A minibinder for the toxin RelE

The target was the addiction module toxin RelE from Sphingomonas.

Target sequence: MRPVTWAPRAKADLARIDVFYAERDPDFADEIGRAAIAASRFLGEFPAAGPIVDRDARKWRIAETDFLLLYRITFTGVEILRVRHGREDWQRAEP

Starting binder sequence: SMKEIMKNQLLAVIDQNPGPDKQLIDALIDIVKASKDKVNLKVSAKEMIEEIKSKKTNEDLAKLVKEVLA

Predicted structure:
């Protein structure tokens, strides 16, 4: 099993998504959190599963959501870089 | 179930990758190899890998996965 780490910006992304949905659809907020963790663990086991989107950055859609993990394969494992909505221009948007 | 987990993993990889190219094929093979001793496949893992390598479209890959892991 390869370690999975979450960059500070990725943690902030997930927290912001949770805050947005906690008031609007709390069951979905819980689902996104669980699904994001599950997706990160899957990528730790199968790091090459997601397509390359920029040099060594890869994307992976969180199941049953429109949110993406942006991640990279590191020497020791996998680093989750961002959590973004799939319709956002991830190169343009700031958390 | 482990069978449902494996099926969903394979389908997710197919759905999220352009292909079929070497990167997609290798990712699917890695999942099959990691799962082969945990799941009863309708064909051998070797046969499933051979079939994966032979498919020309992601639609055909998805059909194969659904059939083998039905």
């Amino acid at each position: 099993m390869r370690p999975v780490t979450w960059a500070p910006r990725a943690k902030a992304d997930l927290a912001r998504i949770d805050v947005f949905y906690a008031e609007r659809d709390p069951d979905f907020a819980d689902e996104i959190g669980r699904a994001a963790i599950a997706a990160s663990r899957f990528l730790g086991e199968f790091p090459a599963a997601g397509p390359i989107v920029d040099r060594d950055a890869r994307k992976w859609r969180i199941a049953e959501t429109d949110f993406l993990l942006l991640y990279r394969i590191t020497f020791t494992g996998v680093e989750i870089l961002r959590v973004r909505h799939g319709r956002e221009d991830w190169q343009r948007a700031e958390p | 179930s482990m069978k449902e987990i494996m099926k969903n993993q394979l389908l997710a990889v197919i759905d999220q990758n352009p292909g079929p190219d070497k990167q997609l094929i290798d990712a699917l093979i890695d999942i099959v190899k990691a799962s082969k001793d945990k799941v009863n496949l309708k064909v051998s893992a070797k046969e499933m890998i051979e079939e994966i390598k032979s498919k020309k479209t992601n639609e055909d890959l998805a059909k194969l996965v659904k059939e083998v892991l039905a």

All structures and binding effects described here came from computation rather than measurement.

The first trial, Q16I in the binder's first helix, left predicted binding essentially unchanged. Glutamine had packed against the target's W60 and R61 and hydrogen bonded to the R61 backbone. Isoleucine lost that bond but also reached P51 and K59, perhaps an even exchange. The starting sequence remained the best design so far.

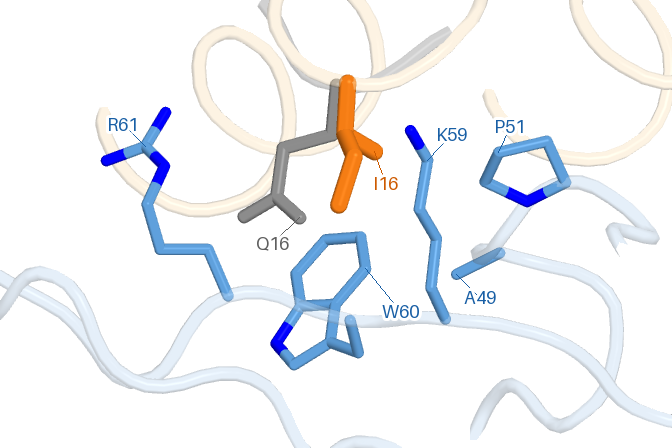
Q16I near target P51, K59, W60 and R61, with the old side chain gray, the new one orange and target residues blue. In every panel, a dashed line is a polar contact in that particular model; the discussion ignores those that don't recur across predictions.

With Q9P, also in the first helix, predicted affinity decreased sharply. Proline still touched the target's F42, as glutamine had, but the binder's second helix lost contacts with F42, F46 and A48. Proline lacks a backbone amide hydrogen and may have distorted the first helix.

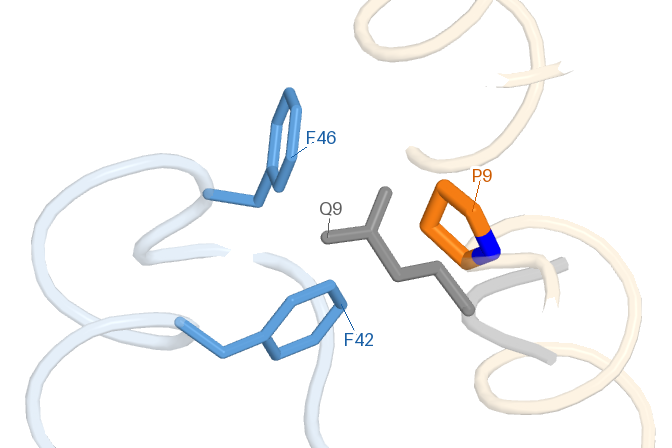
Q9P beside target F42 and F46.

I31L, in the second helix, scored below the starting design. Both isomers lay against the target's F42 and F46, but the binder's Q23 lost its hydrogen bond to the backbone of target A48. Moving the side-chain branch may have altered how the helix sat.

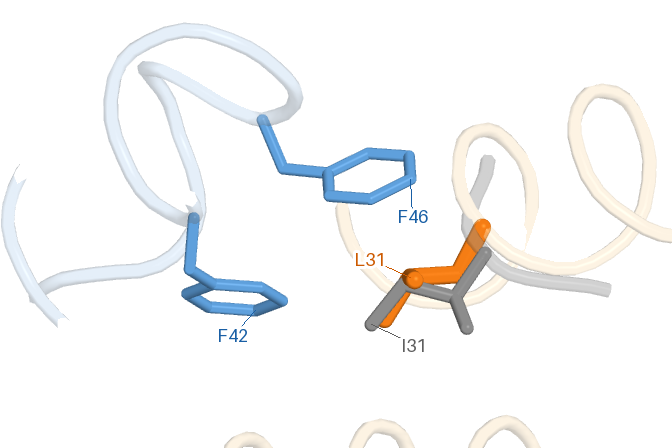
I31L beside target F42 and F46.

The paired swaps A12E and I31H reduced predicted binding. Glutamate kept alanine's contact with the target's W60 and added a salt bridge to R61. The more polar histidine retained target F46 but not F42, and the binder's Q23 again lost its bond to A48. The salt bridge apparently did not offset the costs, though neither swap was tested alone.

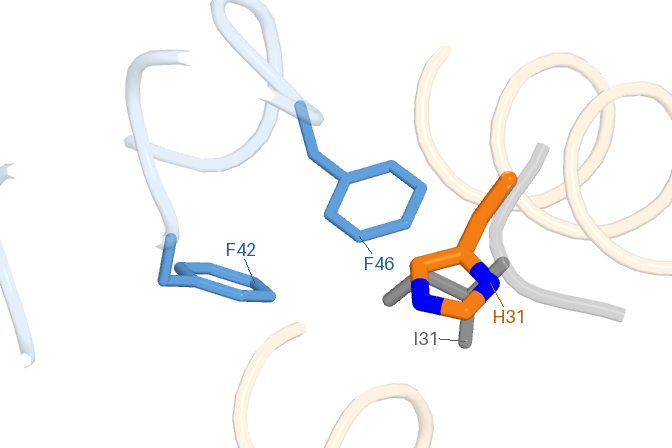
I31H beside target F42 and F46.

Together, Q9G and I31S ranked far lower than the starting design. Glycine only grazed the target's F42 and F46, serine reached just F46, and contacts shifted elsewhere, with the binder's V13 leaving W60 for A49. Shrinking both side chains probably left F42 poorly covered.

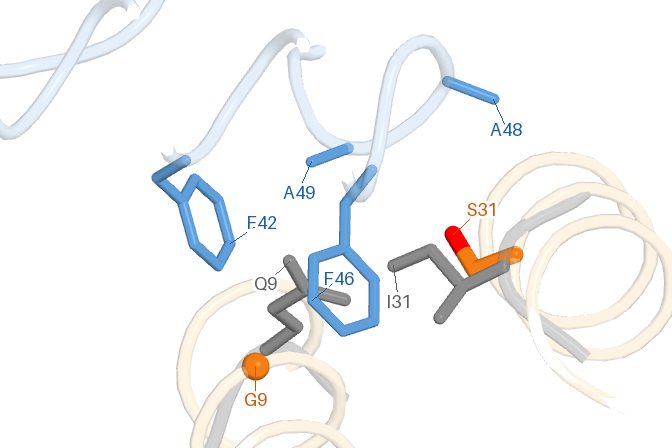
I31S and Q9G near target F42, F46, A48 and A49, with the old binder superimposed on the new pose.

I31T alone caused a large decrease in predicted affinity. The variant could not be placed reliably on the target, so its contacts were unknown. Threonine is shorter than isoleucine and carries a hydroxyl, plausibly a poor match for the nonpolar rings of the target's F42 and F46.

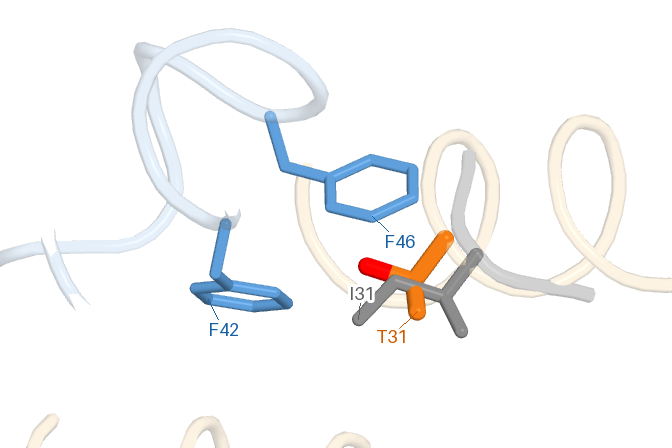
I31T with target F42 and F46.

A12V combined with D30L scored below the starting design. Valine touched the target's W60 as alanine had, while leucine in the second helix scarcely met F46, against which aspartate had rested. Added hydrophobic bulk brought no new partners, and the cost could not be assigned to either swap.

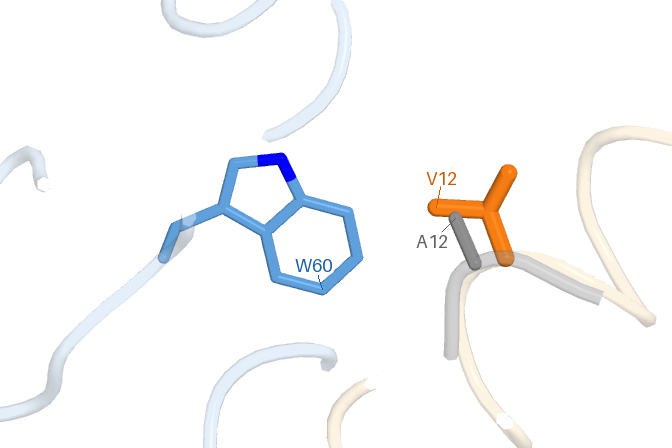
A12V beside target W60.

Predicted binding was reduced by Q9F. Phenylalanine kept the contact with the target's F42 and extended to F46. Aromatic rings often pair well, so the contacts did not explain the loss.

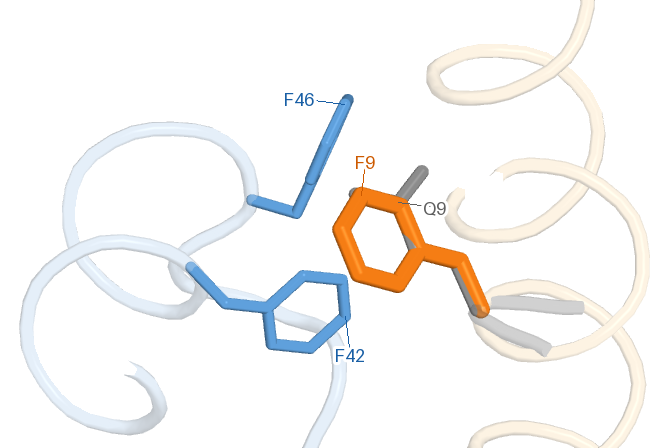
Q9F beside target F42 and F46.

Q16N increased predicted affinity and became the best design so far. Asparagine, like glutamine, packed against the target's W60 and R61 and hydrogen bonded to the R61 backbone. With one methylene fewer, it may have made that bond while giving up less freedom of motion.

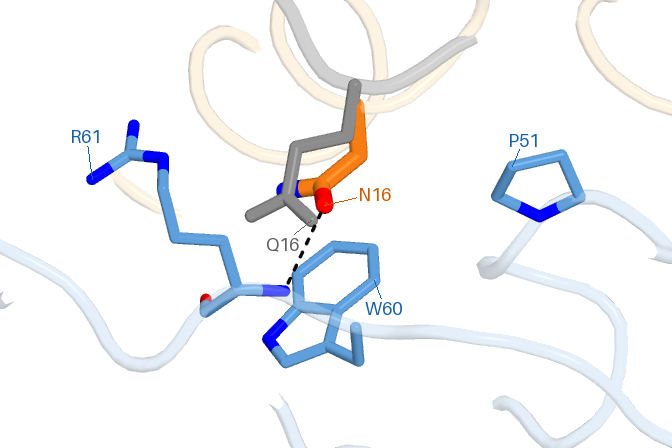
Q16N near target P51, W60 and R61.

Added to the Q16N design, Q23M ranked lower. In that design, this second-helix glutamine had hydrogen bonded to the backbone of the target's loop residues A48 and A49. Methionine, similar in length but lacking an amide, only brushed P51, I52 and R58. The missing bonds were the likely cost.

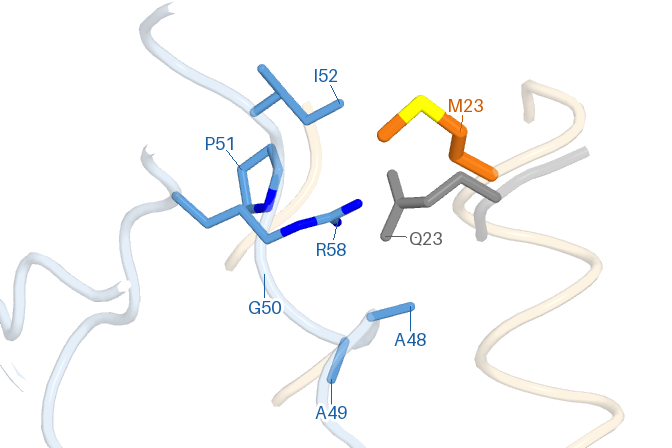
Q23M near target A48, A49, P51, I52 and R58.

The combination of Q23L and D30V scored far below the best design so far, and no dependable binding arrangement emerged. Leucine could not supply glutamine's hydrogen bonds to the target loop, and valine, replacing the aspartate beside target F46, is less suited to a helix than many residues. Either change could have contributed.

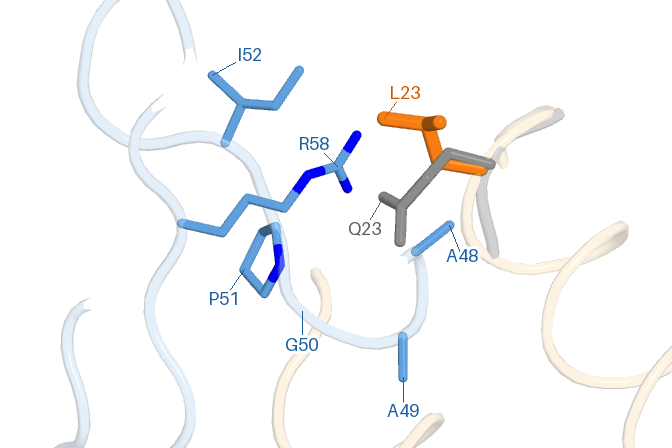
Q23L near target A48, A49, P51 and I52, with the variant superimposed on the earlier design's pose.

Q9A greatly reduced predicted binding. Alanine still touched the target's F42, but a lone methyl group offers a ring much less surface than glutamine does. Because alanine favors helices, this result suggested that the side chain itself mattered here, beyond any backbone effect of proline or glycine.

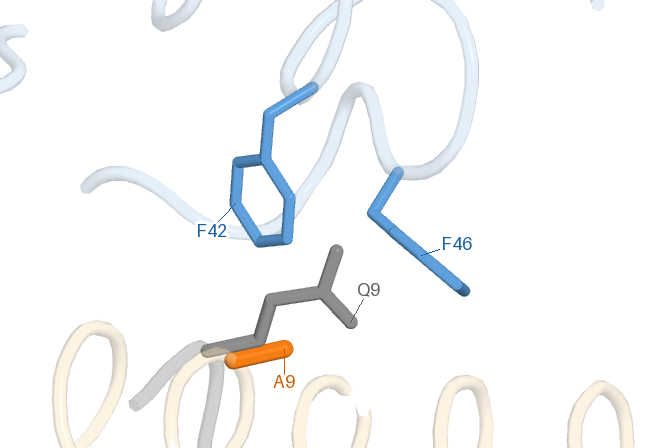
Q9A beside target F42 and F46.

N17H, in the loop after the binder's first helix, improved predicted binding and joined Q16N in the best design so far. Histidine preserved asparagine's hydrogen bond to the backbone of target A49 and its contact with P51, while the binder's V13 lost a contact with F42. The imidazole may have offered the proline ring a broader face, although no new partner accounted for the gain.

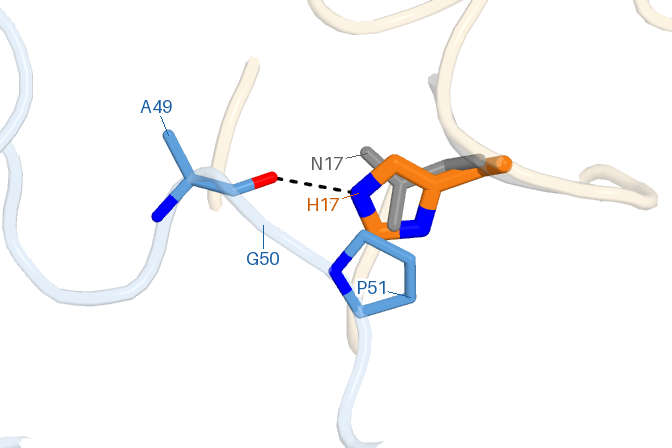
N17H near target A49, G50 and P51.

Q9H ranked about level with that design and was not retained. Histidine rested on the target's F42 just as glutamine had. Set beside the earlier swaps here, this suggested a preference for a medium-sized polar side chain over a small one or a bulky nonpolar ring.

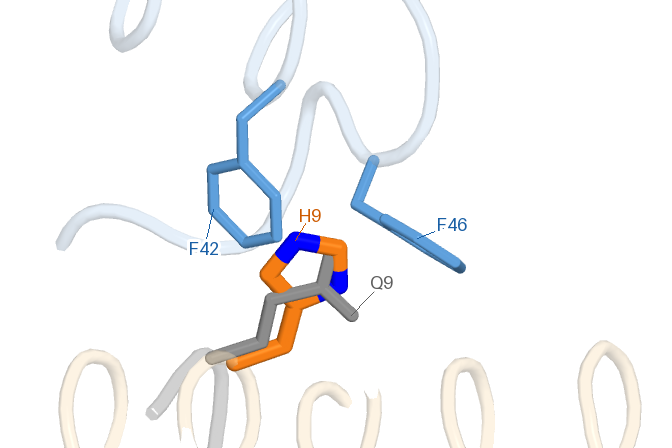
Q9H beside target F42 and F46.

Predicted affinity hardly changed with I31M, so isoleucine stayed. Methionine maintained the contacts with the target's F42 and F46. Its flexible, nonpolar chain could presumably adapt to a space that suited leucine's forked end less well.

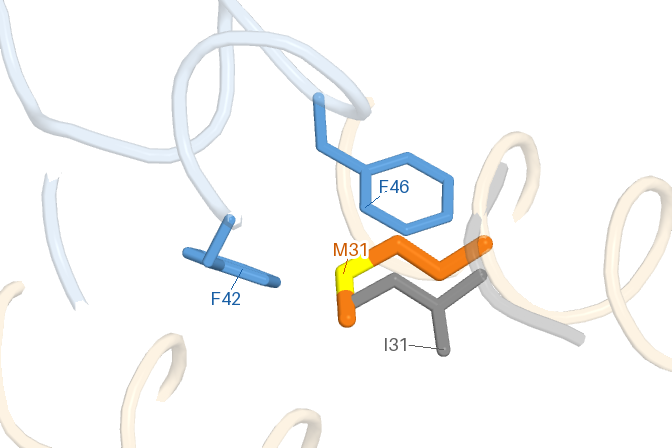
I31M beside target F42 and F46.

H17N together with I31F ranked far lower than the best design so far. Asparagine kept the contacts with the target's A49 and P51, phenylalanine kept those with F42 and F46, and the binder's V13 returned to F42. Undoing N17H presumably gave back its gain. The size of the drop hinted that the rigid phenyl ring also fitted poorly, though the contacts did not show why.

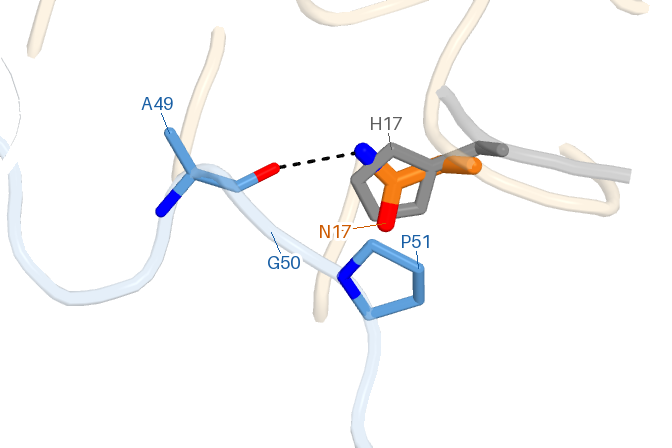
H17N near target A49, G50 and P51.

S35Y and L64Y jointly scored above the best design so far, and both were carried forward. Neither original residue had made a consistent contact with the target. Y35, in the second helix, now lightly touched the target's F46, while Y64, in the fourth, still had no steady partner there. The tyrosines might have extended the interface's edge or altered the binder's own packing, but the contacts explained little and neither swap could be credited alone.

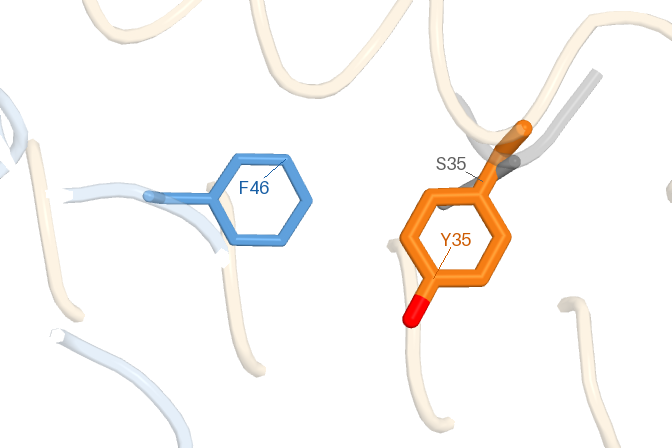
S35Y beside target F46.

V13L with Q23N decreased predicted affinity. Leucine kept valine's contact with the target's W60 and added A49, and the binder's D30 came to rest on F46. In the best design so far, Q23 had packed against target I52 and hydrogen bonded to its backbone, whereas asparagine only skimmed the loop and R58. The shorter amide may have lacked the reach, though V13L could have shared the cost.

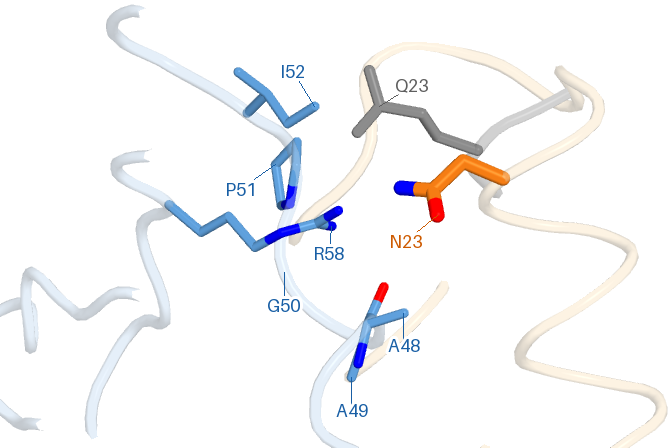
Q23N near target A48, A49, P51, I52 and R58.

The best design overall carried Q16N, N17H, S35Y and L64Y. It ranked far higher than the starting design, and its interface was predicted with confidence.

Final binder sequence: SMKEIMKNQLLAVIDNHPGPDKQLIDALIDIVKAYKDKVNLKVSAKEMIEEIKSKKTNEDLAKYVKEVLA

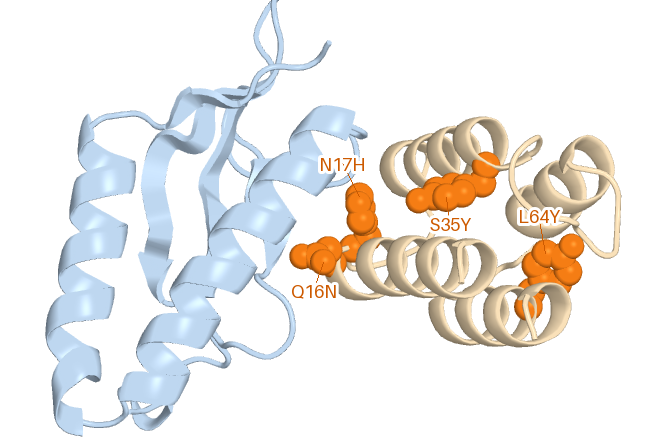
The whole final complex, with the target pale blue, the binder pale orange and side chains that differ from the start as orange spheres.

The predictions favored a binder that covered the target's aromatic side chains and hydrogen bonded to its exposed backbone. Against target F42 and F46, they preferred isoleucine or methionine at binder position 31, with A34 alongside, and glutamine or histidine at position 9. Leucine and threonine at 31 fared worse, as did pairs containing serine, histidine or phenylalanine there. At 9, proline, very small residues and phenylalanine were best avoided. The binder's small A12 and V13 covered target W60, and larger replacements, tried only in pairs, brought no predicted benefit.

For the backbone bonds, the predictions favored asparagine at binder position 16 for target R61, histidine at 17 for A49 and neighboring P51, and glutamine at 23 for the loop from A48 to I52. Every variant that made position 23 shorter or nonpolar ranked lower. Tyrosines at 35 and 64 were favored as a pair, while both variants that included a hydrophobic replacement for the binder's D30 were disfavored.